# An antibody Fv against a Rhodovulum DUF3168 protein

## The starting design and its pose

The starting design was an antibody Fv, modelled against a patch of helices and loops on a DUF3168 domain-containing protein from Rhodovulum. The target sequence may represent a single domain of that protein.

Target sequence: MSLKADLTDLLLRDPALADLVGARITWGRRAPGEGLPALVLTRVGATRDYHMKGVTTLRRTRIQAEILATTLAEAGEVEAVMIDRLDGVRGPHGGTDVRGVFVEALRDGLDTDRDGSGIHRIVADLIVHHRLHNKENER

Starting design: VH: QVQLQESGAGLVKPSETLSLTCGVAGGSLSGAKWSWIRQPPGKGLEWIGEINDSGRTNYNPSLKSRVTISVDTSKSQFSLKLSSVTAADTAVYYCARRDVKTKYYRPRMYWGQGTLVTVSS VL: DIQMTQSPSILSASVGDRVTITCRASQSIVDHLAWYQQKPGKAPTLVIYDVSKLESGVPSRFSGTESGTEFTLTISSLQPDDFATYYCQQHLSKPFTFGQGTKLEIK

Folding the sequences together gives this model.
Amino acid sequence: MSLKADLTDLLLRDPALADLVGARITWGRRAPGEGLPALVLTRVGATRDYHMKGVTTLRRTRIQAEILATTLAEAGEVEAVMIDRLDGVRGPHGGTDVRGVFVEALRDGLDTDRDGSGIHRIVADLIVHHRLHNKENER
Amino acid sequence: QVQLQESGAGLVKPSETLSLTCGVAGGSLSGAKWSWIRQPPGKGLEWIGEINDSGRTNYNPSLKSRVTISVDTSKSQFSLKLSSVTAADTAVYYCARRDVKTKYYRPRMYWGQGTLVTVSS
Amino acid sequence: DIQMTQSPSILSASVGDRVTITCRASQSIVDHLAWYQQKPGKAPTLVIYDVSKLESGVPSRFSGTESGTEFTLTISSLQPDDFATYYCQQHLSKPFTFGQGTKLEIK
């Protein structure tokens, strides 16, 4: 399948993260009417490395992970659990062979929700090193 | 072993507040979620909500306007208040412990024996 | 909310029968599914967690499987102690929700 689907499944299966965010892991934008805390993922870039023969490719995909929560403490808890799950991740996850996940940057922010309440935000810039063996031949 | 015991009035008049307490023995309140679940006679199970040891709650939206769950860590107790009750709130009420803050996630719940609360004039 | 639709509502069977009970989630719950057994006048007890893992002390005749959003509890050779009401429960998204129950009765 895709890196997006495989990464989402990997995160949803983590019990500690699920206890905090439940199913509230989305790509691009937060689901309408969805509560907090939530995790929003955005692919912001990707690069490929090819062998001369093109049999397999190593890819590096840049993902912005936004953690949204009602308090800073809650946002920090989600951050810690997410990073702990991603630390040391290697091997097949669905159709993706994960070679590593690295945190490039972390930033804090505070936004306003529709009702005027504060939304604490932590943004993690992630680099996912991965390959898709035989992707063109898989269902 | 953690032991849970529900207590409170078994008969509540319509429009009044149902109030239950769950005593927790054999362990502390920390590191778990403390839940209320109910079951009308002869019917299925409904999750009411939960609270952690710092007082953070999550309620079933269907009951949120009428539900308050609270915790007293000094007495190792947590409680349920359900306001404006009707006959539809007649049920066996269970308190439960849900383990979630261990290194390994466990979907396990440890249930009390339950207490019947009847809403009747 | 994630709705759990359980079938059948009532299942009549004899000792020694193989029985199956199904539960369908209204959306993906990944592996966040448990099966509970409840006998009259008692609290529910955990049978299976994480779709297919047996709780300690549960006989190996109990098993659980999934296909997409459908989950199945199977008892391979029904014993007298197995006549009870069974519930599935999802615990991915709050509010946590239960199937309506399956009453397993002696025929």

Antibody residues carry the prefix H: for the heavy chain or L: for the light chain, and target residues have no prefix. Numbering runs sequentially along each chain and follows no antibody scheme. Nothing was measured: all structures were predicted, and each outcome came from comparing the modelled interfaces.

On the heavy chain, H:Lys33 and H:Arg98 formed salt bridges with Asp19, while H:Glu50 placed a negative charge near the same aspartate. H:Val100 rested against Asp19, H:Tyr105 lay on Pro15, and H:Arg56 paired with Glu74.

On the light chain, L:Val30 leaned on Leu12 and Arg13, L:Asp31 formed a salt bridge with Arg13, and L:His32 hydrogen bonded to the backbone of Leu12. L:Leu92 covered Gly22 and Ala23 in a target loop.

Each step made one mutation in the reference, meaning the best design so far, and was judged against it.

## CDR-H3 and CDR-L1, from Leu12 to Pro15

Step 1 changed H:tyrosine 105 to tryptophan, and predicted binding was essentially unchanged. The tyrosine in CDR-H3 had rested on Pro15, whereas the larger indole only grazed it. H:Pro107 came into contact with Pro15, and the salt bridge from H:Arg56 to Glu74 was lost. Aromatic rings often stack well on proline, but a bigger ring brought no advantage here. The starting design remained the reference.

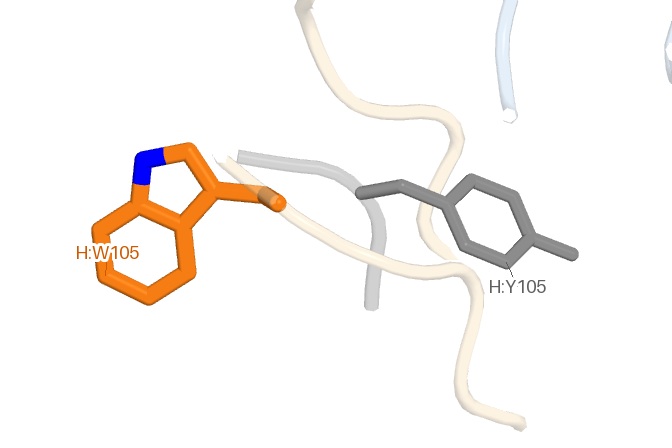
H:tyrosine 105 to tryptophan, with the old binder laid onto the new pose, the old side chain gray and the new one orange; target residues, blue in close-ups, are too distant to appear here. Each close-up shows one of several predicted models, with close polar atoms joined by dashes; the text counts only contacts that most of the models share.

Step 2, L:valine 30 to tyrosine, was predicted to be harmful. The tyrosine in CDR-L1 kept the valine's contacts with Leu12 and Arg13 and also reached Asp9, so the contacts alone did not explain the loss. A compact side chain may simply fit this helix surface better. The valine stayed.

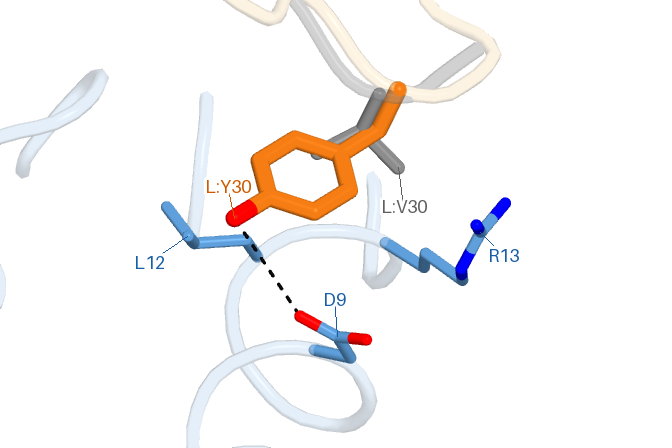
L:valine 30 to tyrosine, beside Asp9, Leu12 and Arg13.

In step 3, mutating H:tyrosine 105 to leucine was predicted to be harmless, though no gain. The leucine made no lasting contact with the target, and H:Lys101 settled against Pro15 instead. Both substitutions at position 105 had now loosened its contact with Pro15 while a neighbour moved in, suggesting that the loop could cover the proline in several ways. The reference kept its tyrosine.

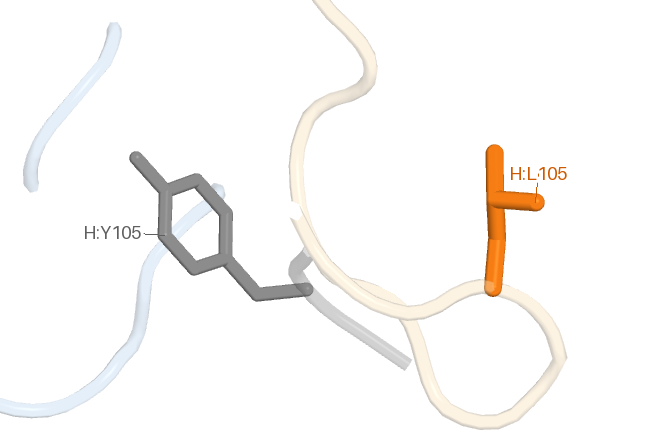
H:tyrosine 105 to leucine, with the old binder superimposed on the new pose and no target residue near enough to show.

## CDR-L3 at Gly22 and Ala23

Step 4 changed L:leucine 92 to isoleucine and reduced predicted binding. Leucine had lain across Gly22 and Ala23, but isoleucine held only Ala23. The two are equal in size and similarly hydrophobic, so shape was the likely cause: branching closer to the backbone may have kept isoleucine from lying against the glycine. The mutation was dropped.

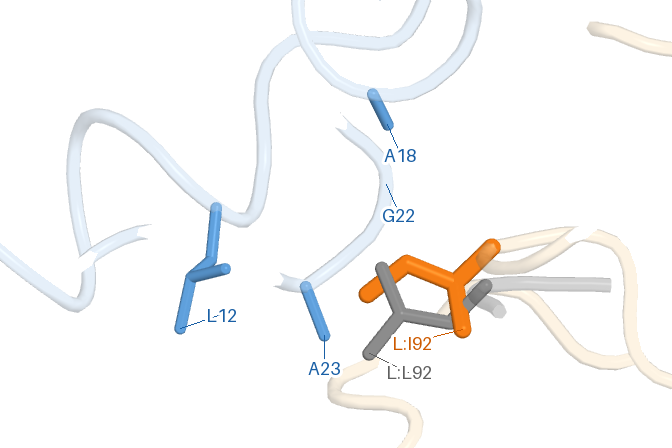
L:leucine 92 to isoleucine, with Leu12, Ala18, Gly22 and Ala23.

With L:leucine 92 to tyrosine in step 5, predicted binding was greatly reduced. The antibody could no longer be placed reliably on the target, so there were no new contacts to interpret. Glycine and alanine let a partner come close to the backbone, and a long, rigid ring may not have fitted there. Leucine was retained.

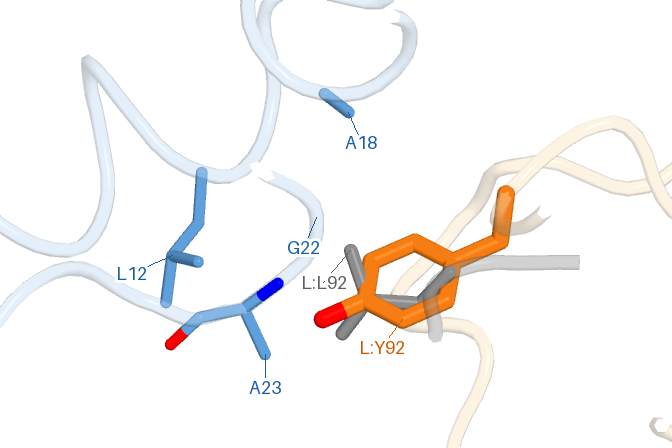
L:leucine 92 to tyrosine, shown near Leu12, Ala18, Gly22 and Ala23.

## Around Asp19 and the adjoining loop

Step 6, H:valine 100 to alanine, improved predicted binding. The valine in CDR-H3 had pressed against Asp19, and the alanine only brushed it. Its neighbour H:Lys101 now lay against Pro15 and Asp19 and formed a hydrogen bond from its own backbone to Asp19. The close approach of the like charges on H:Glu50 and Asp19 also disappeared.

Removing hydrophobic bulk from beside the carboxylate probably allowed it a better polar environment. The alanine was carried forward in the new reference.

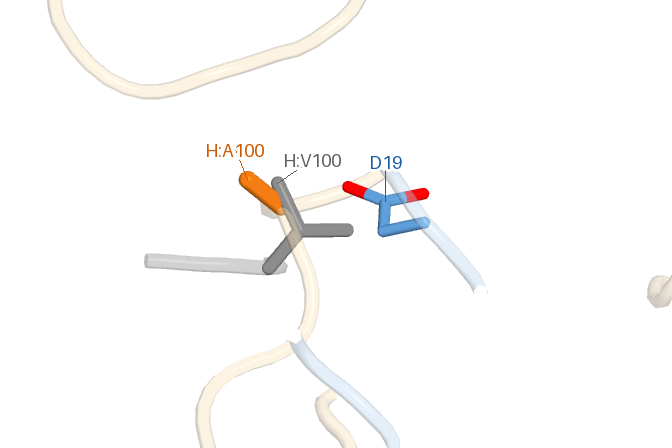
H:valine 100 to alanine, next to Asp19.

Step 7 changed L:leucine 92 to glycine, which was predicted to be very harmful. With the side chain that covered Gly22 and Ala23 removed, no dependable binding arrangement emerged. Lost packing and a more flexible CDR-L3 were both plausible causes. The mutation was not kept.

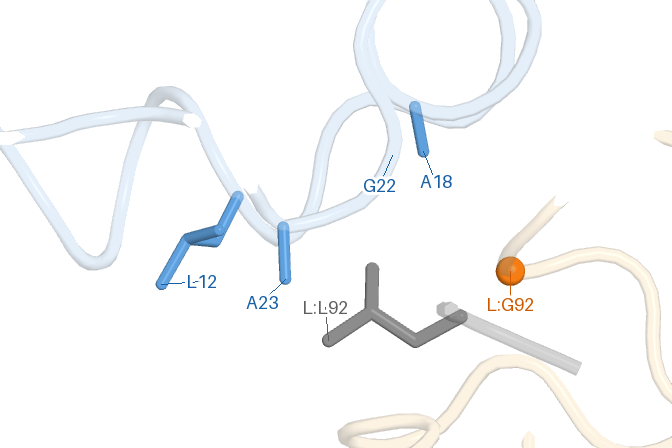
L:leucine 92 to glycine, with Leu12, Ala18, Gly22 and Ala23 drawn.

## CDR-H2 and CDR-L3

Predicted binding was reduced in step 8 by mutating H:arginine 56 to tryptophan. The salt bridge from CDR-H2 to Glu74 gave way to a glancing contact. Elsewhere, H:Glu50 again approached Asp19, and the H:Lys101 backbone lost its hydrogen bond to that residue. H:Lys101 did reach Ala16, and L:Lys94 bonded to the Asp19 backbone, but these apparently did not compensate. The bulky ring may have shifted the pose enough to disturb the Asp19 site. Arginine stayed.

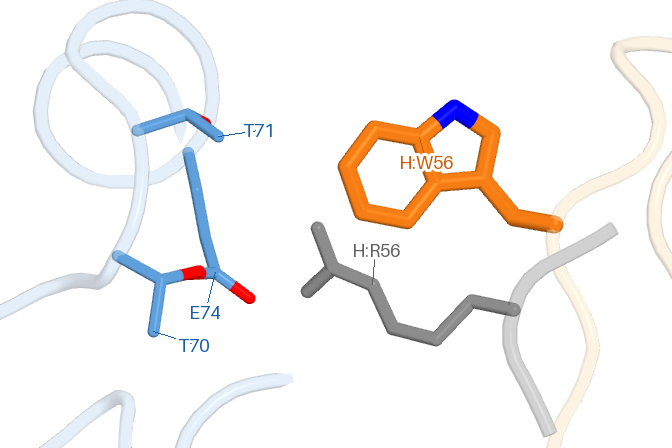
H:arginine 56 to tryptophan, near Thr70, Thr71 and Glu74.

Step 9, L:leucine 92 to methionine, was predicted to be harmful. Methionine preserved the contacts with Gly22 and Ala23 and extended to Leu12. L:Ser93 and L:Lys94 gained hydrogen bonds to the backbones of Ala23 and Asp19, respectively, but the bond from the H:Lys101 backbone to Asp19 was lost. That loss, or the cost of ordering a flexible side chain, may have outweighed the additions. The reference was left as it was.

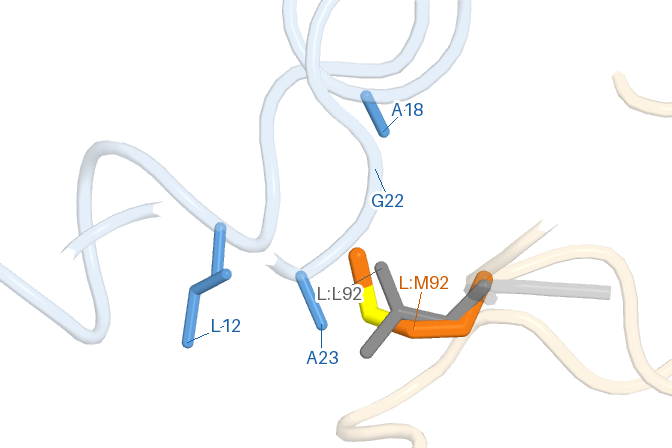
L:leucine 92 to methionine, alongside Leu12, Ala18, Gly22 and Ala23.

Changing L:serine 93 to leucine in step 10 sharply reduced predicted binding. The serine had made only faint contact with Ala23, yet the mutant had no trustworthy placement on the target. So light a contact did not explain so large an effect. A small polar residue might have been needed to preserve the shape of CDR-L3 or to leave room for the target loop. Serine was kept.

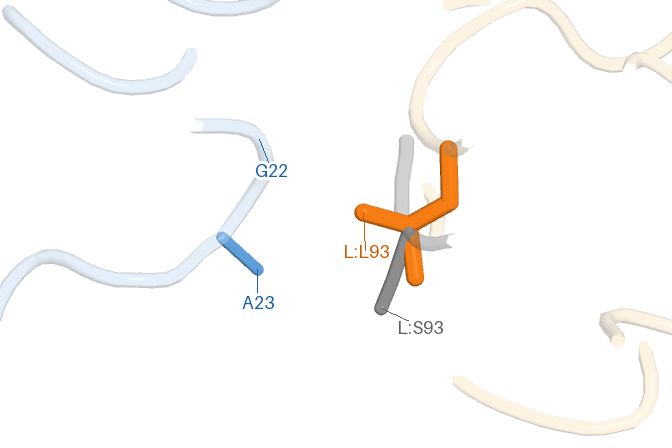
L:serine 93 to leucine, beside Gly22 and Ala23.

## The heavy chain at Asp84 and Glu74

Step 11 mutated H:lysine 103 to asparagine, and predicted binding was reduced. In the reference, this CDR-H3 lysine lay against Asp84 and formed a salt bridge with it. The shorter, neutral asparagine found no stable partner. H:Lys101 also lost its contacts with Pro15 and Asp19, and H:Glu50 moved back near Asp19, although L:Lys94 gained a salt bridge to that aspartate and a hydrogen bond to its backbone. H:Lys103 seemed to help anchor the whole loop, and it was retained.

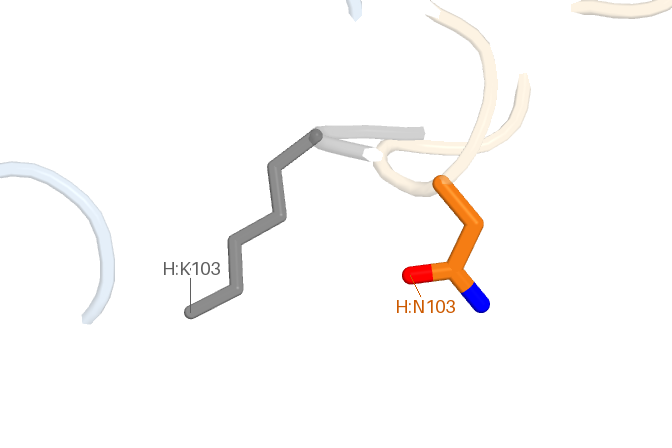
H:lysine 103 to asparagine, with the old binder overlaid on the new pose and no target residue within drawing range.

Step 12, H:arginine 56 to threonine, left predicted binding about the same. The salt bridge to Glu74 vanished, and threonine had no persistent contact of its own. This suggested that the bridge was dispensable, and that tryptophan's penalty in step 8 had come from its bulk or the accompanying changes around Asp19. With no gain, the reference kept arginine.

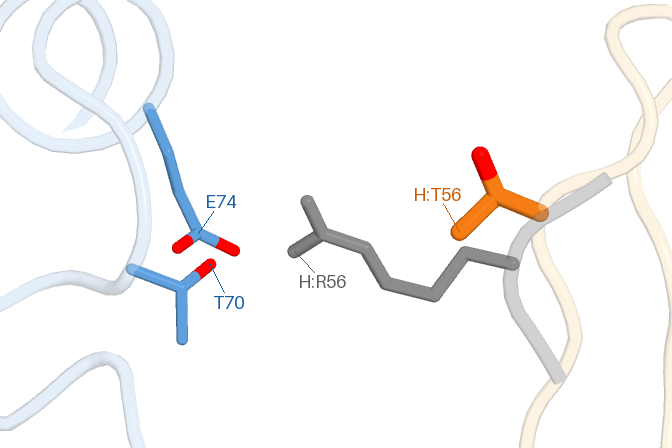
H:arginine 56 to threonine, with Thr70 and Glu74.

## Both chains around Pro15

In step 13, L:histidine 32 to phenylalanine was predicted to be harmful. The histidine had hydrogen bonded to the Leu12 backbone, which a phenyl ring cannot do, and phenylalanine rested on Pro15 and Ala18 instead. L:Val30 lost contact with Leu12, and L:Asp31 lost its salt bridge to Arg13. The histidine's bond probably helped align CDR-L1 with the helix. The mutation was discarded.

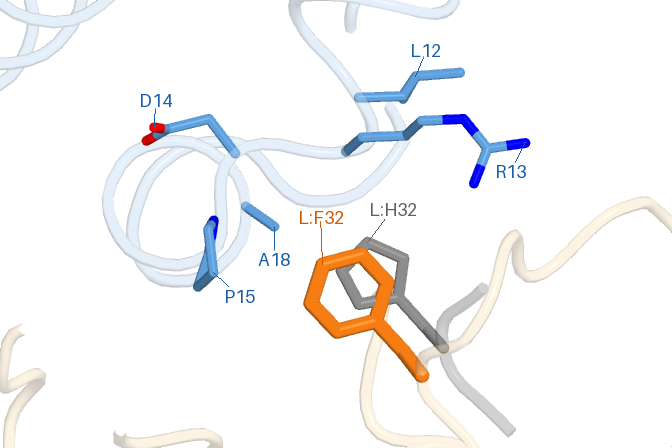
L:histidine 32 to phenylalanine, among Leu12, Arg13, Asp14, Pro15 and Ala18.

Step 14 changed H:lysine 101 to serine and was predicted to be helpful. Serine kept the contact with Pro15 and the backbone hydrogen bond to Asp19. Where the lysine side chain had only leaned on Asp19, the serine hydroxyl formed a hydrogen bond with it. H:Lys33 exchanged its salt bridge with Asp19 for a bond to that residue's backbone, and H:Arg56 gained a hydrogen bond to Thr70.

A short residue offering both a backbone amide and a hydroxyl is well suited to holding a carboxylate, which plausibly explained the gain. This design became the reference.

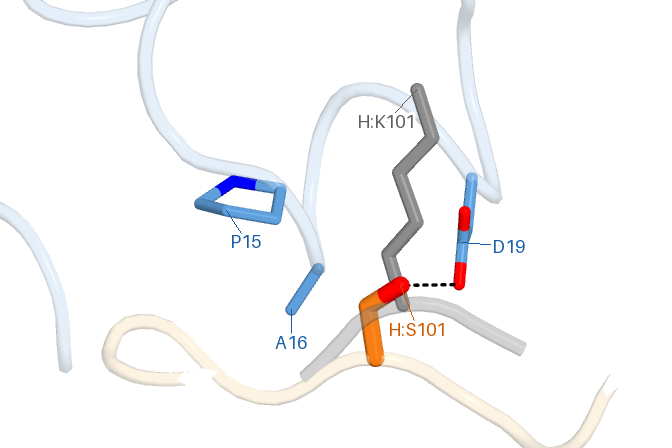
H:lysine 101 to serine, with Pro15, Ala16 and Asp19.

## The whole interface

The best design overall carried two mutations, H:valine 100 to alanine and H:lysine 101 to serine. Its predicted binding was improved over the start, and its interface was modelled with moderate confidence.

Final design: VH: QVQLQESGAGLVKPSETLSLTCGVAGGSLSGAKWSWIRQPPGKGLEWIGEINDSGRTNYNPSLKSRVTISVDTSKSQFSLKLSSVTAADTAVYYCARRDASTKYYRPRMYWGQGTLVTVSS VL: DIQMTQSPSILSASVGDRVTITCRASQSIVDHLAWYQQKPGKAPTLVIYDVSKLESGVPSRFSGTESGTEFTLTISSLQPDDFATYYCQQHLSKPFTFGQGTKLEIK

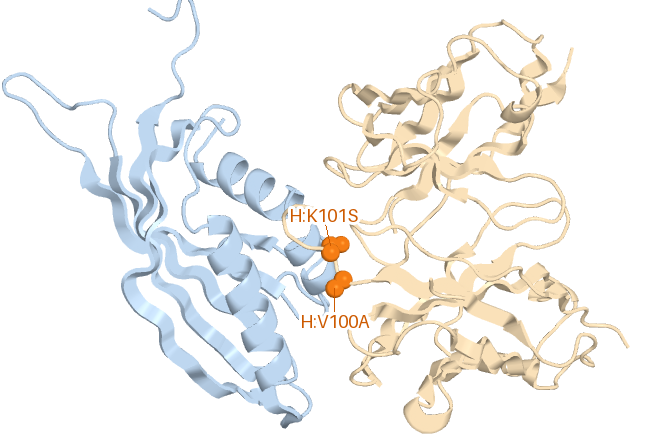
The final complex, with the target pale blue, the binder pale orange, and the changed side chains H:Ala100 and H:Ser101 as orange spheres.

The predictions favored small, well-placed residues around Asp19: alanine at H:100 to leave room and serine at H:101 to donate hydrogen bonds. H:Arg98 and H:Lys33 also held Asp19, and H:Arg106 lay on Pro15, though none of these was varied. A long, positive side chain was preferred at H:103, facing Asp84. H:105 tolerated tryptophan and leucine, and H:56 accepted threonine but not tryptophan.

On the light chain, the predictions favored compact valine at L:30, hydrogen-bonding histidine at L:32 and small serine at L:93. Position L:92 was particular about shape, preferring leucine against Gly22 and Ala23 to every alternative tried. The changes to avoid were added bulk at L:30, L:92 or L:93, removal of the L:92 side chain, loss of the polar anchors at L:32 and H:103, and hydrophobic crowding beside Asp19.